A nanobody against a MurR/RpiR family transcriptional regulator

The target is a DNA-binding transcriptional regulator of the MurR/RpiR family, and the sequence used may be just one domain of it.

Target sequence: MLPFSSPQTSPSIRDLKQLIAERRIDFPALPEKAMRLLLSQPEIIAFGTLQSVARSCGVSGTTIMRLASRSGYSSFKEMKGAFRQYLISVARMNQ

Starting nanobody: DVQLVESGGGLVQPGGSLRLSCAASESISSLPAVAWYRQGPGEQRELVAVIMRDGSTHYADSVKGRFTISRDNAKNMVYLLMSNLRPEDTAVYYCNRGVDAPWGQGTQVTVSS

The predicted pose of the binder on its target:
């Protein structure tokens, strides 16, 4: 299944991590660095704004938007929502 | 690696205030975000507040208007000022630079009359 052709649900961050690990998705250098930071510290995007996330990642807001699109999200809000769910999940795993 | 150590917890009455401290072993100015989490009895760990490198902040709905996160880069400290405390704020509080970083022992906050 091609997760980016089915808009009924946002891609989960866990699924995205799997696709990245399997090299089914590639990012240019700057979006890749931003994605690695966001995966390690999802707090940045889960509760940030486009501008604050861009500043924290050291990239432009346009780069964050391109990251979202390439990851299969239709908007920054959708990507942020996926990261909020991911943060909740991984925080609970350490209980 | 930047190590973060929590302190400042204790016993406080409902309606009271308490300030938690998060001391960093190295400069915090390079950390993209520092966050406070808490885990109450029988509950899962949950986010409380985040402060970003640019100074922007975010709070869980349950603590908005009562808690304030701040940082002092010169002292390598992050603080959580807790006001109007309620029994449901009873928890072990942790500060962390990212959920995949090692968690400290935390600092216990108990709100009881």

The site is mostly helical, taking in the target's Leu39 to Phe47 and Arg84 to Gln95. Numbering runs sequentially along each chain, with no antibody scheme. All structures and binding outcomes here are predictions, unsupported by any measurement.

In the starting model, the binder's Pro32, Val50, Met52, Leu47 and His58 cover the target's surface around Glu43, Ile44 and Phe47, while binder Val99 lies against target Pro42, Leu87 and Val90. The framework's Tyr37, Gln44 and Arg45 hydrogen-bond to target Glu43, Arg92 and the Asn94 backbone, respectively. Every swap is in the binder and is made on the running best.

The first mutant changes valine 50 to tyrosine and serine 56 to glutamine, both in CDR2. It ranks far lower than the start. Val50 rested on the target's Glu43 and binder Ser56 only grazed target Ser52; the mutant has no reliable pose. A tyrosine ring may not fit where valine sat, but the two swaps cannot be separated.

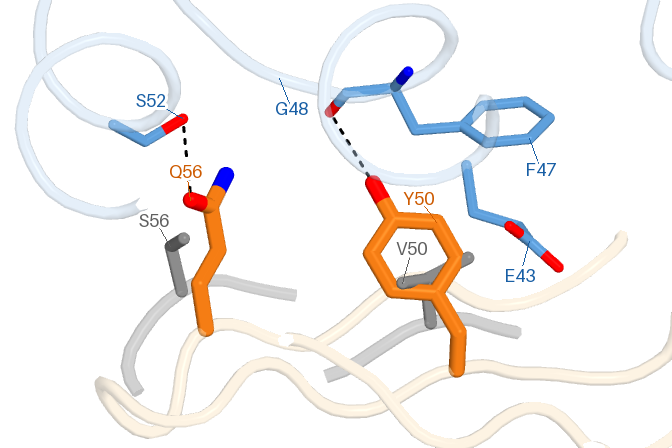
Valine 50 to tyrosine and serine 56 to glutamine with target Glu43, Phe47, Gly48 and Ser52, old side chains in gray, new ones in orange and target residues in blue. Dashes in these pictures mark polar contacts in a single prediction; the text goes by what most predictions agree on, which may be fewer bonds.

Changing proline 32 to isoleucine in CDR1 and aspartate 100 to leucine in CDR3 is predicted to boost binding. Ile32 keeps proline's contacts with target Leu37 and Ile44 but leaves Gln41. Asp100 hardly reached target Ser40, whereas Leu100 packs against both Ser40 and Val90. Binder Val99 also gains target Ala91, though the backbone hydrogen bond from binder Arg97 to target Gln41 goes. Replacing a charge with a hydrocarbon beside a valine plausibly helps, but neither swap is tested alone. Both are carried forward.

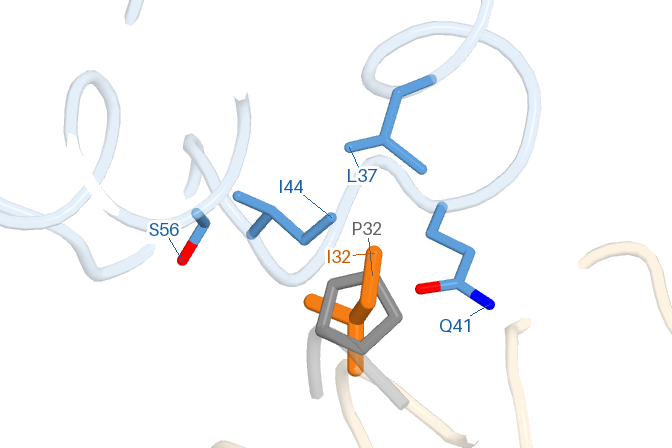
Proline 32 to isoleucine with target Leu37, Gln41, Ile44 and Ser56.

With glycine 98 to serine in CDR3, the modelled interaction gets stronger. Glycine only brushed the target's Glu43. Serine hydrogen-bonds to the backbone of target Ser40, and binder Leu100 now also meets target Pro42. A small polar side chain may steady the loop without crowding it. Ser98 joins the running best.

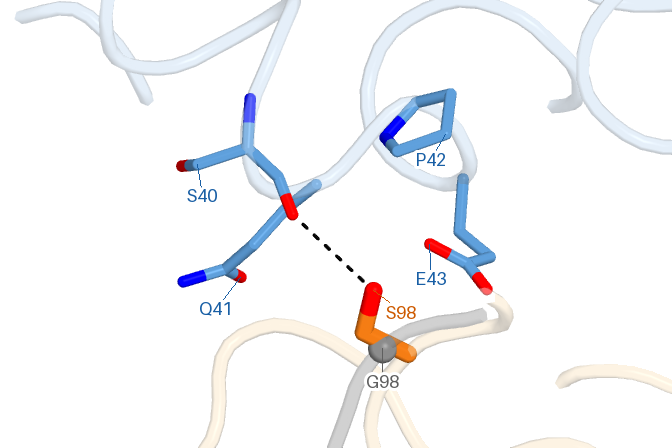
Glycine 98 to serine with target Ser40, Gln41, Pro42 and Glu43.

The mutant with alanine 33 to lysine, in CDR1, is expected to be a weaker binder. Alanine made only slight contact with target Glu43. Lysine packs against it, forms a salt bridge with it and hydrogen-bonds to target Gln41. These contacts look favorable and do not explain the result, though confining and dehydrating a long charged side chain may cost more than they return.

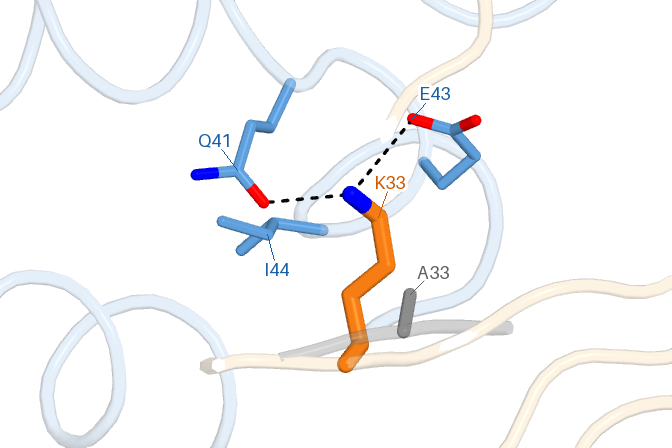
Alanine 33 to lysine with target Gln41, Glu43 and Ile44.

Swapping glycine 55 to tryptophan in CDR2 gives a mutant predicted to bind more tightly. Neither residue has a lasting contact with the target, so any effect is presumably indirect, perhaps through the loop's shape. Binder Ile32 picks up target Gln41 and binder Met52 picks up target Phe47. Binder Ser98 loses its bond to the target's Ser40 backbone and in this model bonds to Glu43. The running best now carries Ile32, Trp55, Ser98 and Leu100.

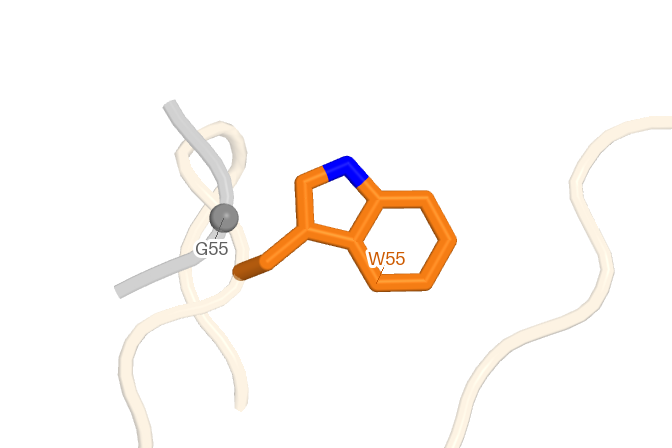
Glycine 55 to tryptophan, with no target residue near enough to draw.

Alanine 33 to leucine ranks lower than the running best. Ala33 now sits against target Glu43, but Leu33 lies on target Leu87 and Ala91, with the nanobody in a different pose. The new partners suit leucine chemically, yet the move suggests that the existing arrangement accommodates it less well than alanine.

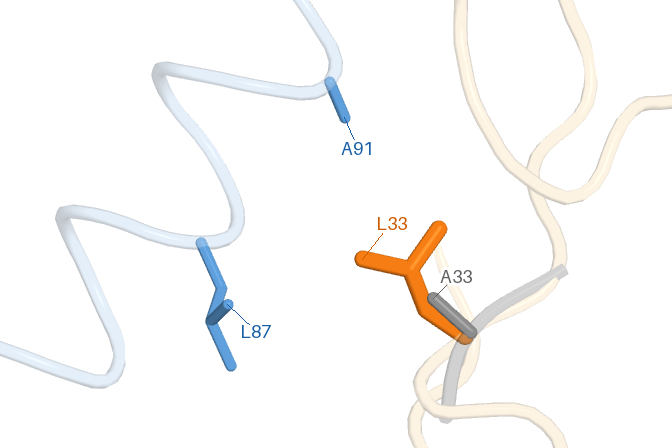
Alanine 33 to leucine with target Leu87 and Ala91, the old binder laid onto the new pose.

Valine 50 to aspartate is predicted to diminish binding sharply. In the running best, Val50 packs against the target's Phe47; with aspartate, the nanobody cannot be placed with confidence. A carboxylate is a poor partner for that ring and could be repelled by nearby target Glu43. Both replacements tried here fit a preference for a compact nonpolar residue.

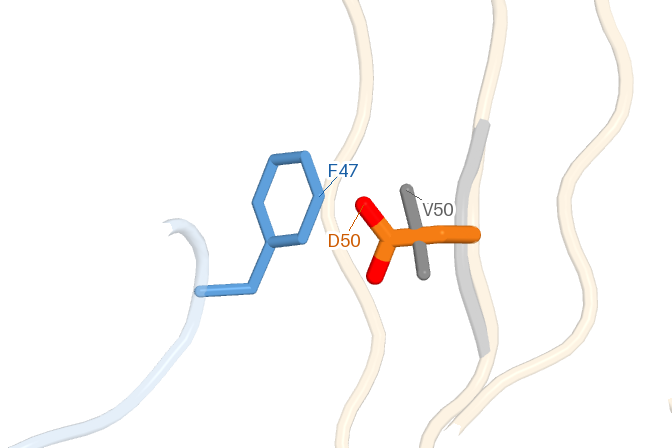
Valine 50 to aspartate with target Phe47, the mutant laid onto the earlier design's pose.

Combining alanine 33 to leucine with serine 56 to aspartate leaves predicted binding about the same. The pose changes again, taking Leu33 from the target's Glu43 to its Leu87 and Ala91. Binder Ser56 had no steady partner, but Asp56 forms a salt bridge with target Arg84, which may offset the cost of leucine. Neither swap is kept.

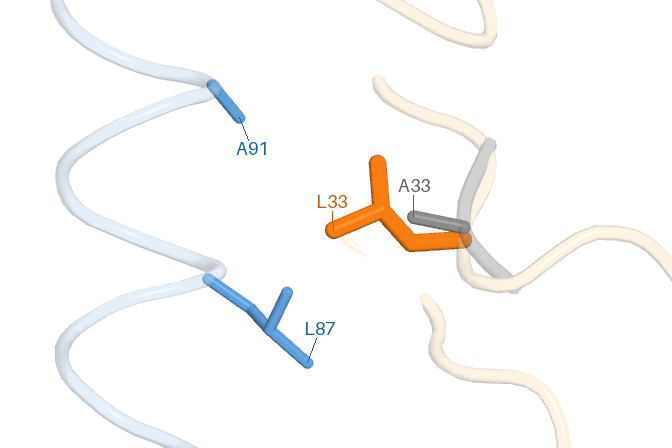
Alanine 33 to leucine with target Leu87 and Ala91, the old binder laid onto the new pose.

After methionine 52 to proline in CDR2, the modelled interaction gets much weaker. Met52 lay against target Phe47, while proline merely skims target Ser56. Binder Val50 also leaves Phe47, and binder Ala33 leaves target Glu43. Binder Tyr37 trades target Ala91 for Glu43. Proline lacks methionine's reach and restricts the backbone, and either could disturb the packing around Phe47.

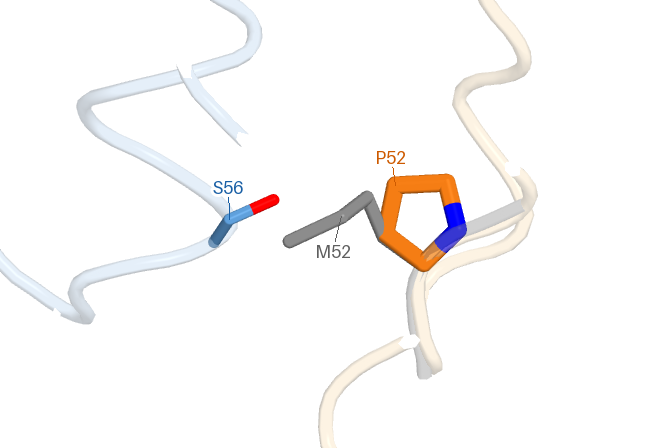
Methionine 52 to proline with target Ser56, the old binder laid onto the new pose.

Arginine 53 to isoleucine, also in CDR2, ranks about level with the running best. Neither side chain engages the target consistently, which probably explains why losing the charge matters so little. Arg53 stays.

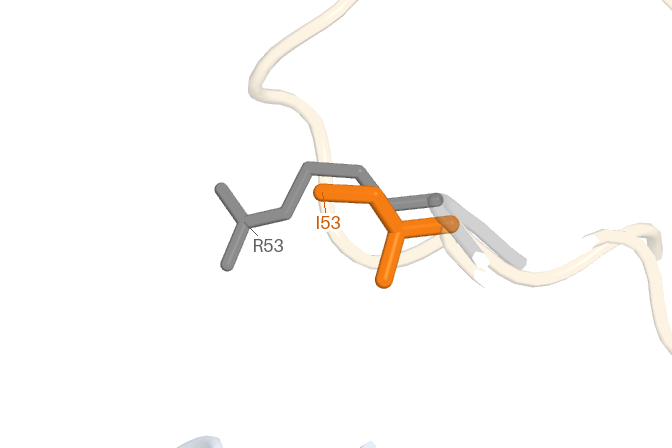
Arginine 53 to isoleucine, with no target residue near enough to draw.

A mutant pairing alanine 33 to leucine with methionine 52 to proline is predicted to bind more weakly. This time Leu33 stays by target Glu43 and adds Ile44, and binder Asp54 forms a salt bridge with target Arg55. However, Pro52 has no steady contact, binder Val50 loses target Phe47, and binder Tyr37 loses target Leu87 and Ala91. The drop is smaller than with proline alone, so leucine may partly compensate when Met52 is absent.

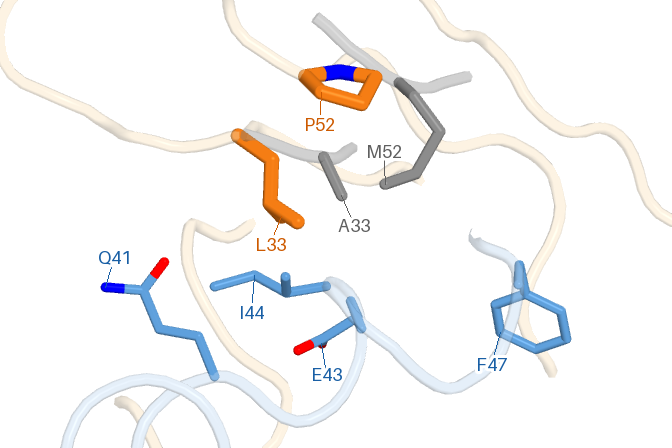
Alanine 33 to leucine and methionine 52 to proline with target Gln41, Glu43, Ile44 and Phe47.

Leucine 100 to isoleucine lowers the ranking. Leucine spans the target's Ser40, Pro42 and Val90, while isoleucine retains only Ser40. Farther off, binder Met52 shifts from target Phe47 to Ile44, and binder Ala33 loses target Glu43. The two side chains are alike in size and hydrophobicity, so the likely cause is shape: isoleucine branches closer to the backbone.

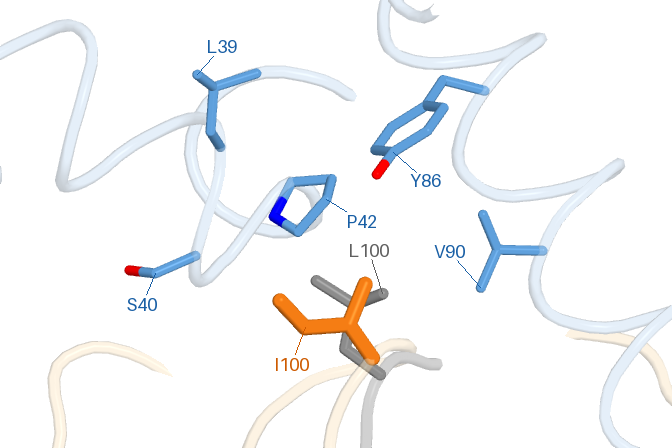
Leucine 100 to isoleucine with target Leu39, Ser40, Pro42, Tyr86 and Val90.

Methionine 52 to proline together with threonine 57 to isoleucine is expected to make a far weaker binder. Pro52 again gives up target Phe47 for a glancing contact with target Ser56, and binder Tyr37 moves from target Leu87 and Ala91 to Glu43. Binder position 57 has no steady partner before or after. The result resembles proline alone, with no sign of rescue by isoleucine.

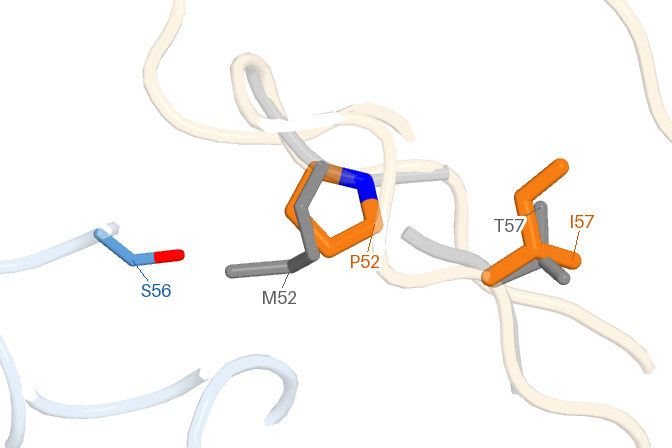
Methionine 52 to proline and threonine 57 to isoleucine with target Ser56, the old binder laid onto the new pose.

Aspartate 54 to glycine makes little difference to predicted binding. Asp54 formed a salt bridge with target Arg55 in the starting design, but has no lasting contact in the running best, and neither does glycine. There seems to be little to lose here, and the swap is not adopted.

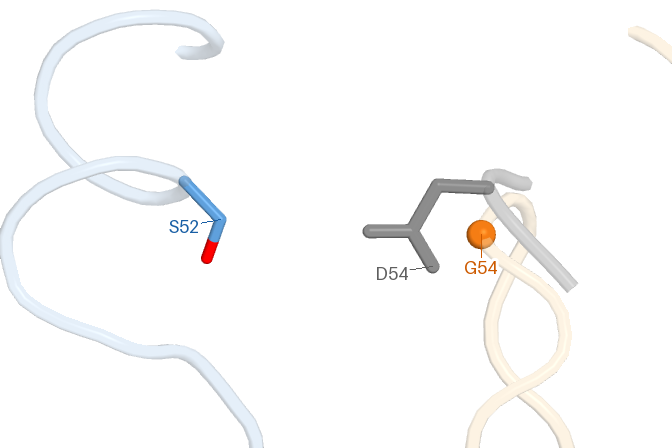
Aspartate 54 to glycine with target Ser52.

The mutant with alanine 33 to threonine and leucine 100 to phenylalanine ranks far lower. Thr33 touches target Ile44 in place of Glu43. Phe100 keeps leucine's partners and adds target Tyr86, but binder Val50 loses target Phe47 and binder Arg45 loses its hydrogen bond to the target's Asn94 backbone. Extra bulk may displace the rest of the interface, though either swap could be responsible.

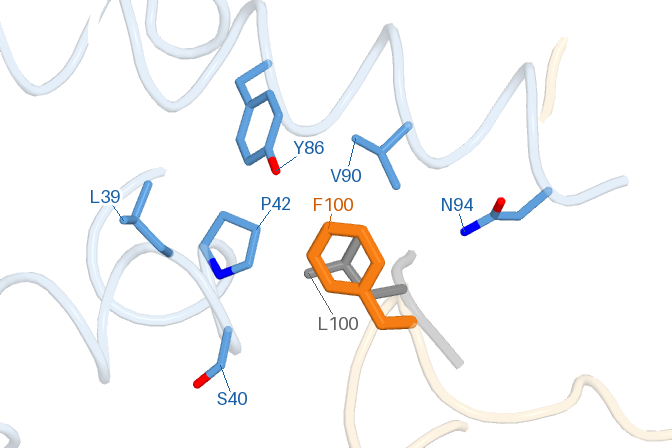
Leucine 100 to phenylalanine with target Leu39, Ser40, Pro42, Tyr86, Val90 and Asn94.

Serine 56 to aspartate on its own is predicted to weaken binding. Neither residue holds a target contact, so the salt bridge to target Arg84 seen alongside Leu33 apparently depends on that other pose. Binder Ser98 switches its hydrogen bond from target Glu43 to the Ser40 backbone, binder Tyr37 bonds to Glu43, and binder Ile32 leaves target Gln41. These shifts do not clearly account for the loss.

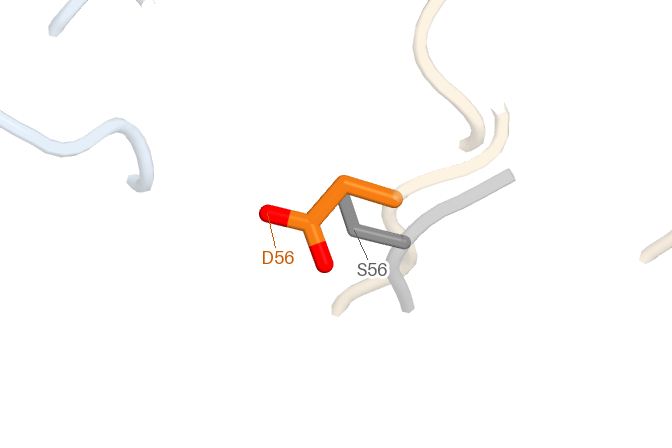
Serine 56 to aspartate, with no target residue near enough to draw.

The best design overall carries proline 32 to isoleucine, glycine 55 to tryptophan, glycine 98 to serine and aspartate 100 to leucine. It ranks far higher than the start, and its interface is predicted with confidence.

Final nanobody: DVQLVESGGGLVQPGGSLRLSCAASESISSLIAVAWYRQGPGEQRELVAVIMRDWSTHYADSVKGRFTISRDNAKNMVYLLMSNLRPEDTAVYYCNRSVLAPWGQGTQVTVSS

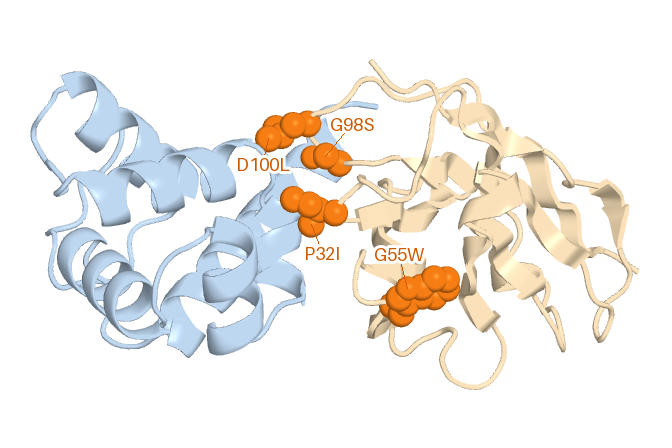
The whole final complex, with the target in pale blue, the binder in pale orange and the side chains that differ from the start as orange spheres.

The predictions favor a binder that covers two largely nonpolar patches. Target Phe47 is enclosed by binder Leu47, Val50, Met52 and His58, with a compact hydrophobic residue preferred at 50 and a long flexible one at 52. Target Pro42, Leu87, Val90 and Ala91 are covered by binder Tyr37, Val99 and Leu100, with leucine's shape preferred to isoleucine's at 100. Binder Ile32 rests on target Gln41 and Ile44, while target Glu43 is best met by small residues, alanine at binder position 33 and a hydrogen-bonding serine at 98. The framework's Gln39, Gln44 and Arg45 add hydrogen bonds to target Gln95, Arg92 and the Asn94 backbone, though they were never varied. Trp55 is favored without steady contact, and binder positions 53 and 54 tolerate the swaps tried.

The predictions argue against aspartate at binder position 50, proline at 52, larger residues at 33 and a lone aspartate at 56. Tyrosine at 50 and phenylalanine at 100 are suspect, but appear only in paired swaps. An added salt bridge or ring contact is not enough to improve predicted binding, and the favored design keeps both nonpolar patches covered together.